Client: The target is a Streptomyces peptidase inhibitor: MSVFSGVRTKAGVVSGAVLLAGLGIGATSGTAAAASGDCPKGWFCVWAGENYTGRMQKVQYDNADLSSHTVFANGFRSAFNNGNSCDVQVYGGKNYTKSLGTLKRGQKGSSDEVTIKVLSNKWVNCR

The starting minibinder is: MAKARAYIESEPDESAIVDVLNSDPDAPFLTVRWFQGAPVFAFRFRDGTATVEYDGETYRFERL

The two are predicted to dock like this:
């Protein structure tokens, strides 16, 4: 019965039968709220700041050398794979060297301290 | 092989053990085996934990 035994079930017992209109929508007042919606569909986007803030850069294709993409190369703190059908593999070196891992299609992420440097990217696991 | 405790942040009592695949323990990220799937890049925080935001949920990983 673990929520991790494969696909998390959406079996919240109260699935939409009890919806309090006007409450629980609950956005608090953050003007620093995430701007991940600025990432166009079909693109992989990175931000210099936390929580999708600061300068954004984006890529649509594989890149063997991101050294001229300064947010990727100098370091980002947040990212969003808004790709259409693929995961994105990211690398710390040029020419797909120093694999860091994969961001799944639809994955977002943000770090509160460290910056992540990426010098190449490749679309993988396409459906 | 290194391991991490994985859980959805809103349900911390429901956890599983997953593999940690990156060899550099000081890396600014964690590479984890995602629930019988491809390895996934998790963003690391100052406290040493890491997260993935996916499908409206925040997944947290605590290296063991």
């Amino acid at each position: 019965m673990s929520v991790f035994s494969g696909v998390r079930t959406k079996a919240g017992v109260v699935s939409g039968a009890v919806l309090l209109a006007g409450l629980g929508i609950g956005a608090t007042s953050g003007t620093a709220a995430a701007a991940s919606g600025d990432c166009p569909k079909g693109w992989f986007c990175v931000w210099a700041g936390e929580n999708y803030t600061g300068r954004m850069q984006k890529v649509q294709y594989d890149n063997a050398d991101l050294s001229s993409h300064t947010v990727f190369a100098n370091g980002f703190r947040s990212a969003f794979n808004n790709g259409n059908s693929c995961d994105v593999q990211v690398y710390g070196g040029k020419n797909y060297t120093k694999s860091l891992g994969t961001l799944k299609r639809g994955q977002k992420g943000s770090s509160d301290e460290v910056t992540i440097k990426v010098l190449s990217n490749k679309w993988v696991n396409c459906r | 092989m290194a391991k991490a405790r994985a859980y959805i942040e809103s349900e911390p009592d429901e956890s599983a053990i997953v593999d940690v695949l990156n060899s550099d323990p000081d890396a600014p990220f964690l590479t984890v085996r995602w629930f019988q799937g491809a390895p996934v890049f998790a963003f690391r925080f100052r406290d040493g934990t890491a997260t993935v935001e996916y499908d409206g949920e925040t997944y947290r990983f605590e290296r063991l």

Where do they meet?

Consultant: Binder strand 4 runs along target residues L100 to I116, with binder F43 also reaching target F76 and A79. Binder W34, V40 and Y54 surround target K104, while another patch meets the target helix at V3 and F4. All structures and outcomes here are computed, not measured. Each mutant is compared with the template, the best design so far.

Client: What would you anticipate from Q36D in the binder?

Consultant: A large predicted improvement. Loop residue Q36 has no steady target contact, whereas D36 forms a salt bridge with target K104. That charge pair apparently outweighs a lost hydrogen bond between binder E53 and target Y52. This mutant becomes the template.

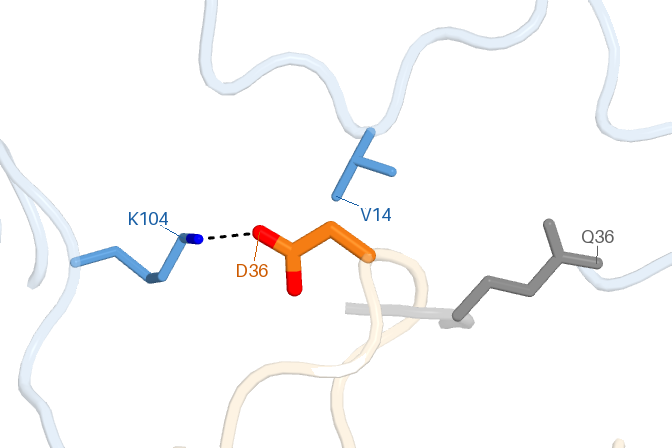
Q36D near target V14 and K104, with the old binder overlaid on the new pose, the old side chain gray, the new orange and target residues blue. Throughout, dashed lines are the polar contacts of just the one model drawn; a bond that most other predictions lack is treated as absent in the text.

Client: How would you characterise D36E with Y59R?

Consultant: Predicted binding is severely impaired, and no reliable pose emerges. Glutamate lengthens the acid paired with target K104, and arginine replaces a strand 6 ring resting on target F4. Either could be responsible.

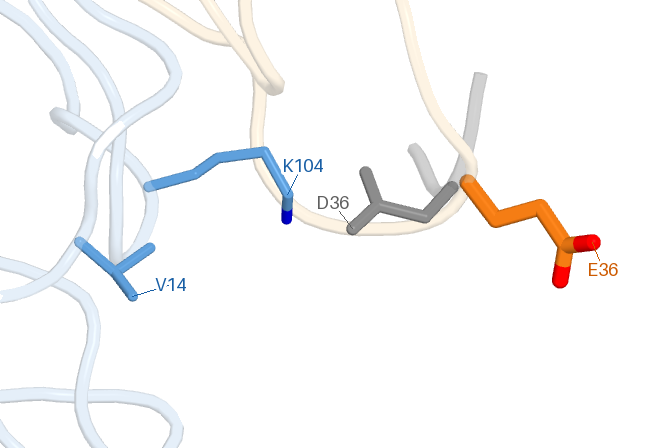
D36E beside target V14 and K104.

Client: Should V52A be avoided?

Consultant: Not necessarily; it's predicted to be neutral. Alanine on strand 5 still touches target Q107, so valine's extra methyl groups seem dispensable, although a few contacts elsewhere disappear. The template keeps V52.

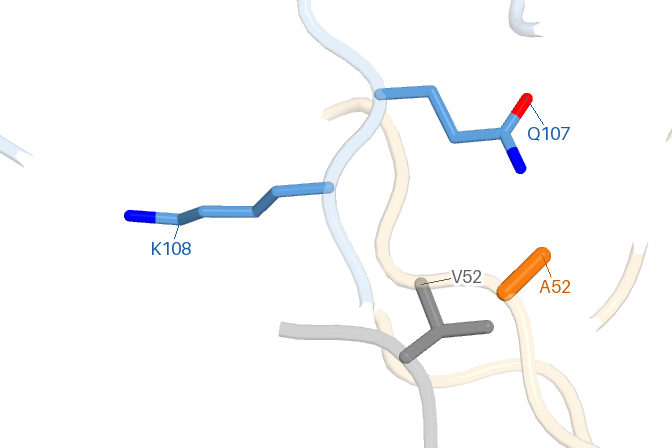
V52A beside target Q107 and K108.

Client: What would you expect from F29I with V40Q?

Consultant: A steep predicted decline, with no dependable pose. Loop residue F29 lies against target L100, and V40 on strand 4 against target K104. Removing the ring or adding a polar amide could spoil that packing, but the effects can't be separated.

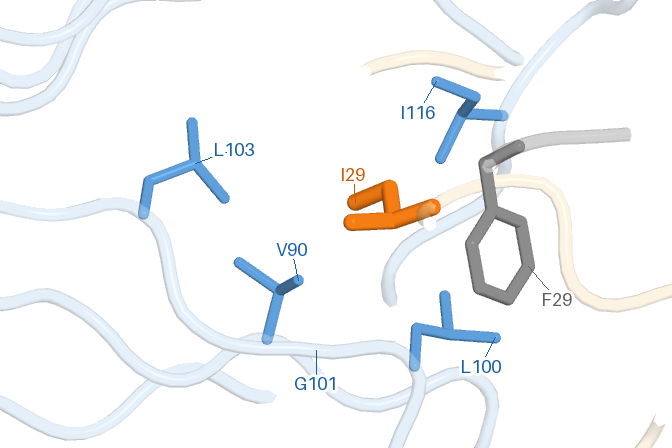
F29I near target V90, L100 and I116.

Client: How does W34E fare?

Consultant: Modelled binding is far weaker, and the pose is uncertain. On strand 3, W34 rests against target K104. Glutamate offers a complementary charge, but the lysine probably needs the broad ring against its hydrocarbon stem.

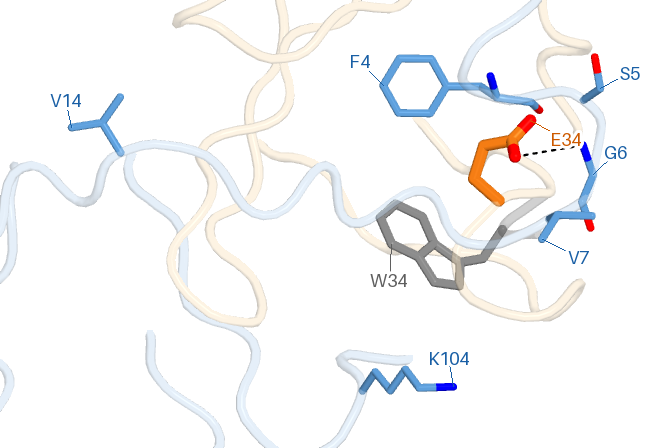
W34E near target F4, V7 and K104.

Client: Should I avoid F43Y?

Consultant: Yes, predicted binding drops sharply. F43 nestles among target F76, A79, L103 and G109 to S111. Tyrosine hydrogen-bonds to the target F76 backbone, but leaves A79 and L103 as the pose shifts. The pocket seems to accommodate the hydroxyl poorly.

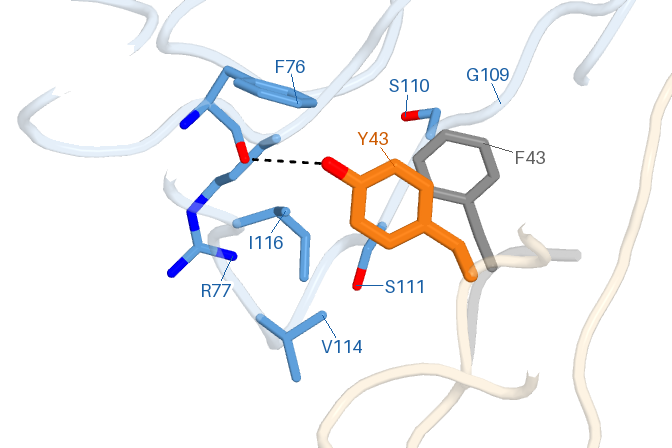
F43Y among target F76, R77, S110 and I116.

Client: If I tried F41L, what would you anticipate?

Consultant: A large computed improvement. Leucine preserves strand 4's backbone hydrogen bonds to target T102 and Q107 and still meets target L100, while trading L103 and I116 for G101. A smaller hydrophobic group may seat the strand more comfortably, though the contacts don't explain so large a gain. F41L joins the template.

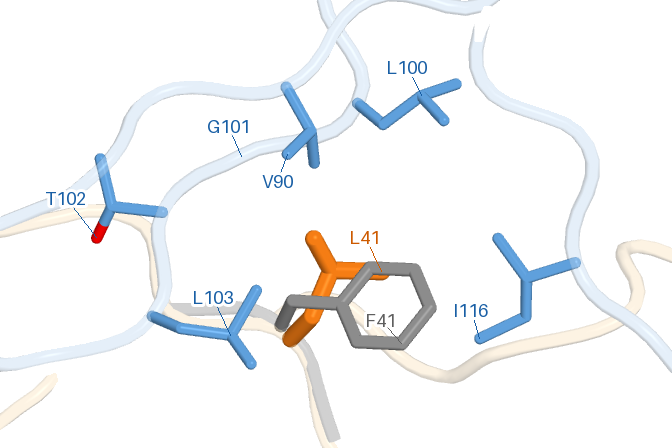
F41L near target L100, G101, T102 and L103.

Client: Characterise the outcome of F43L with R44M.

Consultant: Impaired binding is predicted. L43 no longer reaches target F76, S78, A79 or L103. M44 only grazes the target, losing arginine's salt bridge to target E113 and the backbone hydrogen bond to target S111. An underfilled pocket is a plausible cause, but neither edit is isolated.

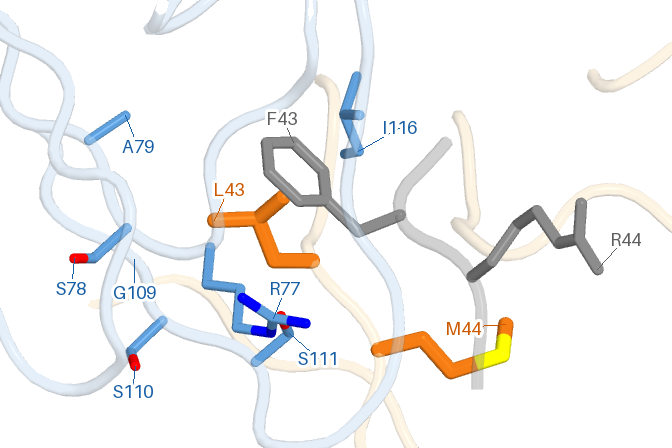
F43L and R44M near target S78, A79, S111 and I116.

Client: Should P39S with R46K be avoided?

Consultant: Not necessarily; predicted binding is about level. S39 on strand 4 keeps the hydrogen bonds to target T102, and K46 in the loop keeps one to target D112. These use the binder's backbone, which may explain the tolerance. Neither edit is carried forward.

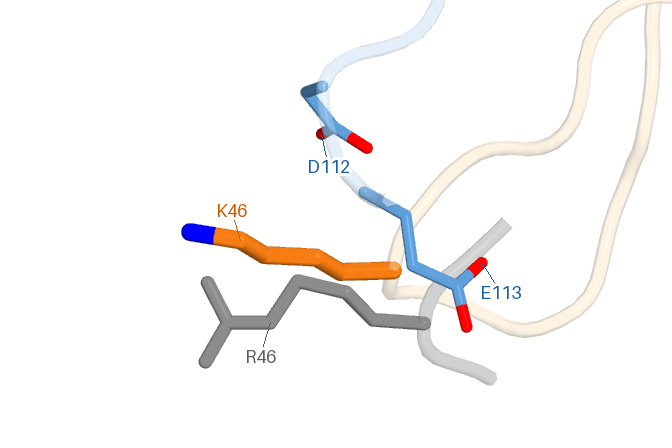
R46K beside target D112 and E113.

Client: What should I expect from A42F with F45Q?

Consultant: A large decline in modelled binding. Neither alanine nor phenylalanine at 42 contacts the target steadily, while Q45 exchanges packing against target D112 for a hydrogen bond to the target S110 backbone. The pose shifts, and binder L41, F43 and Y54 lose contacts, suggesting that the pair unseats strand 4.

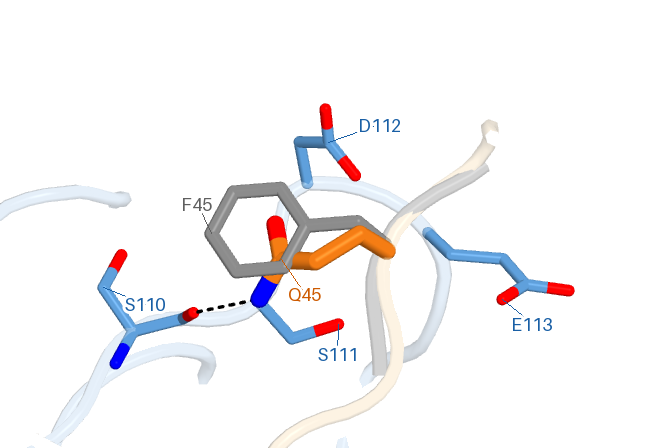
F45Q near target S110 to E113, with the old binder overlaid on the new pose.

Client: How would you describe E11F with F29Y?

Consultant: Predicted binding improves. E11 has no steady partner in the template, but F11 lies against target V3; Y29 retains phenylalanine's contacts with target L100 and I116. Binder E14 and Y59 also gain contacts with the target helix. Better coverage there may be the reason, though neither loop edit can take sole credit. Both enter the template.

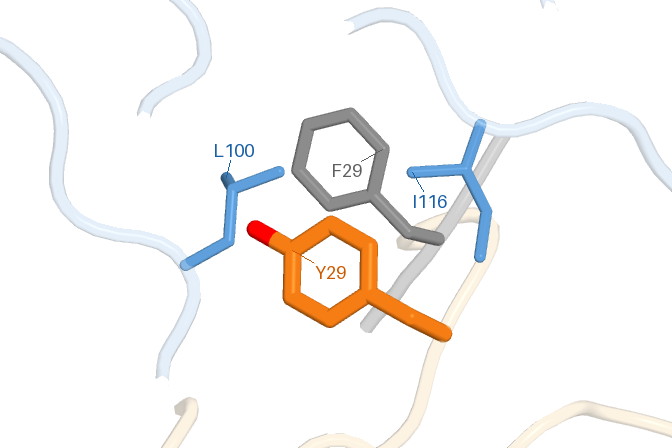
F29Y beside target L100 and I116.

Client: Is R44L one to avoid?

Consultant: Not necessarily; it's neutral in the prediction. Leucine loses the salt bridge to target E113 but keeps the backbone hydrogen bond to target S111 and touches target V114. Binder R46 takes over the bridge, perhaps compensating. The template retains R44.

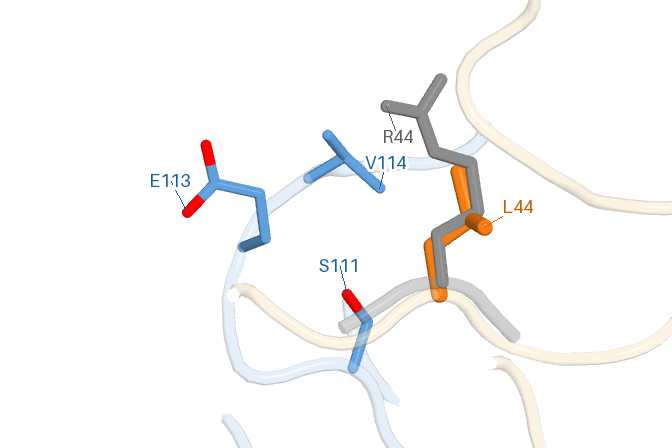
R44L near target S111, E113 and V114.

Client: What would you anticipate from V40S?

Consultant: A steep fall in predicted binding. Serine gains a hydrogen bond to target Q107 but gives up valine's packing against target K104. As with binder W34, nonpolar contact with that lysine appears more valuable than a polar group.

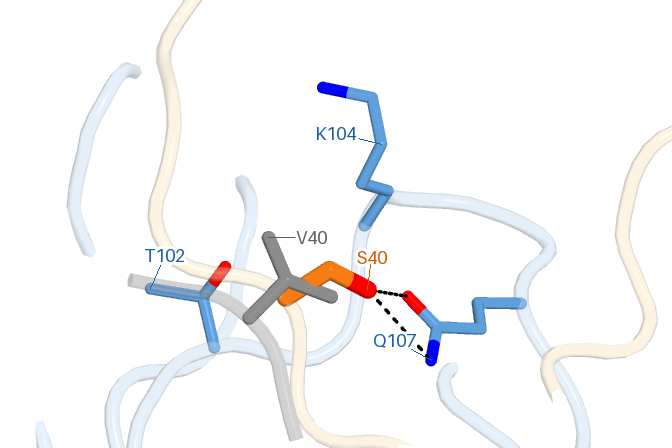
V40S near target T102, K104 and Q107.

Client: Characterise the effect of E53D.

Consultant: Computed binding is essentially unchanged. Both acids on strand 5 lie against target K108 and pair with it backbone to backbone, so side-chain length seems to matter little. E53 stays.

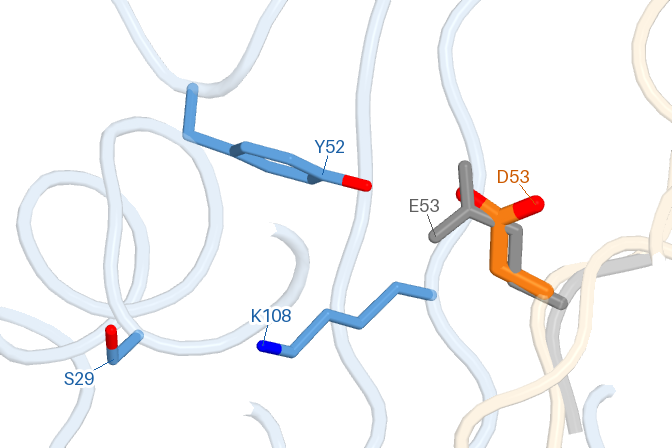
E53D near target S29, Y52 and K108.

Client: Should P28L with P39R be avoided?

Consultant: Yes, binding is expected to drop. Loop position 28 still touches target V114, and position 39 keeps its hydrogen bonds to target T102. Binder Y59 leaves target F4, but other contacts form, so the cause is unclear. Losing the stiffness of the prolines might contribute.

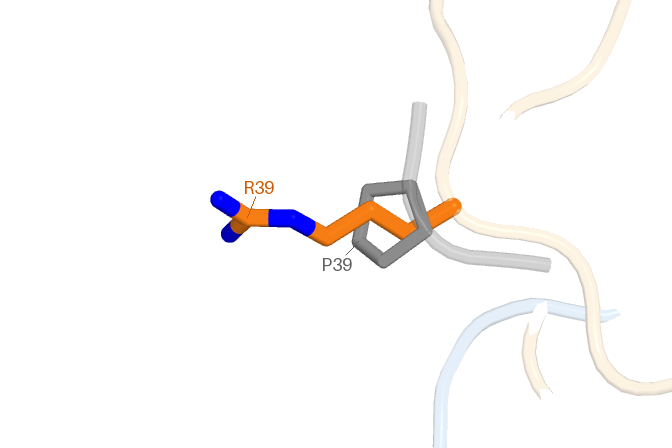
P39R, with no target residue near enough to be drawn.

Client: What would you expect from F43Q with R46A?

Consultant: A predicted decline. Q43 hydrogen-bonds to the backbone of target R77 and S110 but loses the ring's packing with target F76, S78, A79 and L103. A46 gives up arginine's contacts with target D112, making a backbone hydrogen bond to target E113 instead. Either loss could matter.

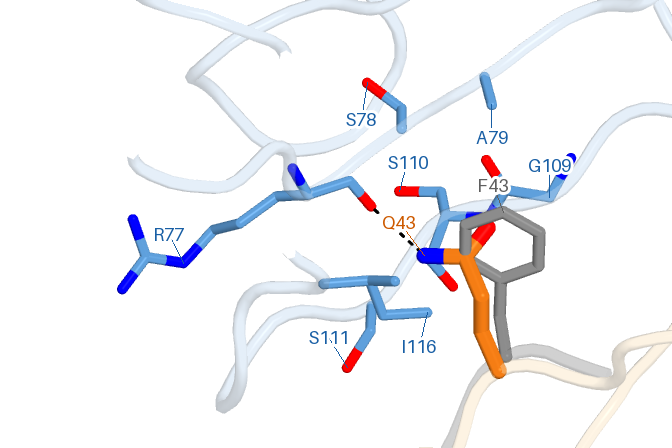
F43Q among target R77, A79, S110 and I116.

Client: How would you characterise F43W?

Consultant: Predicted binding is greatly impaired. Tryptophan keeps most of phenylalanine's contacts and adds a hydrogen bond to the target R77 backbone, but loses target S78, while binder Y59 leaves target F4. These changes hardly explain the size of the drop; the larger ring may crowd the pocket.

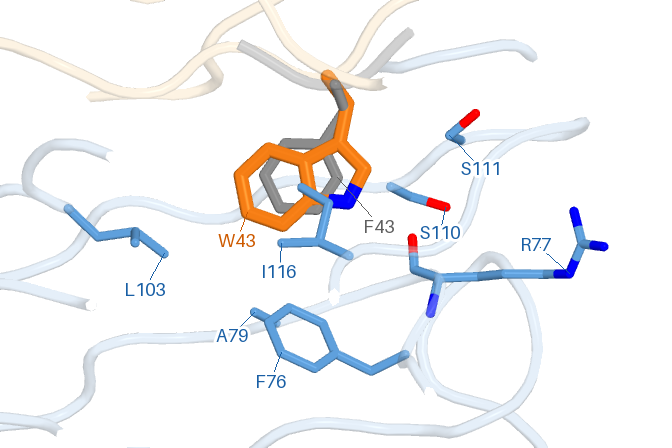
F43W among target F76, R77, A79 and L103.

Client: Which design comes out best overall?

Consultant: The template carrying E11F, F29Y, Q36D and F41L. It is predicted to bind far better than the start, with a confidently modelled interface. Its sequence is: MAKARAYIESFPDESAIVDVLNSDPDAPYLTVRWFDGAPVLAFRFRDGTATVEYDGETYRFERL

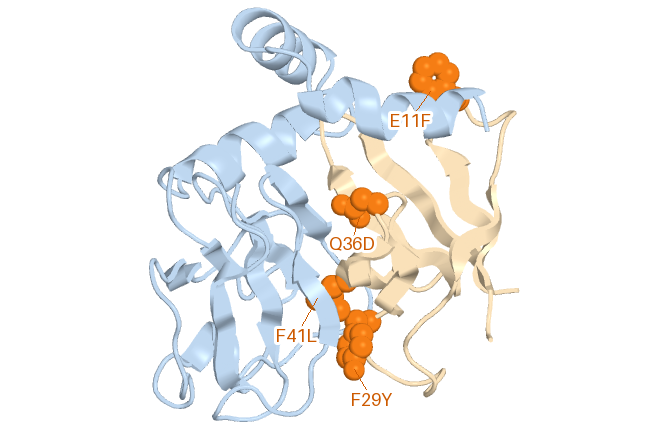
The final complex, with the target pale blue, the binder pale orange and the side chains from E11F, F29Y, Q36D and F41L as orange spheres.

Client: What does this target want from a binder?

Consultant: The predictions favor a strand 4 that hydrogen-bonds through its backbone to target T102, Q107 and S111, with leucine at binder position 41 and phenylalanine at 43. Around target K104, they favor packing from binder W34 and V40, plus aspartate at 36 to meet the charge. Binder F11 and Y29 are favored as a pair, covering target V3, L100 and I116.

They tolerate the binder edits R44L, V52A, E53D and P39S with R46K. They argue against glutamate at 34, serine at 40 and larger rings at 43, and smaller residues at 43 also fare worse, though only alongside other edits. At binder positions 40 and 43, a new hydrogen bond appears to be a poor exchange for well-fitted nonpolar packing.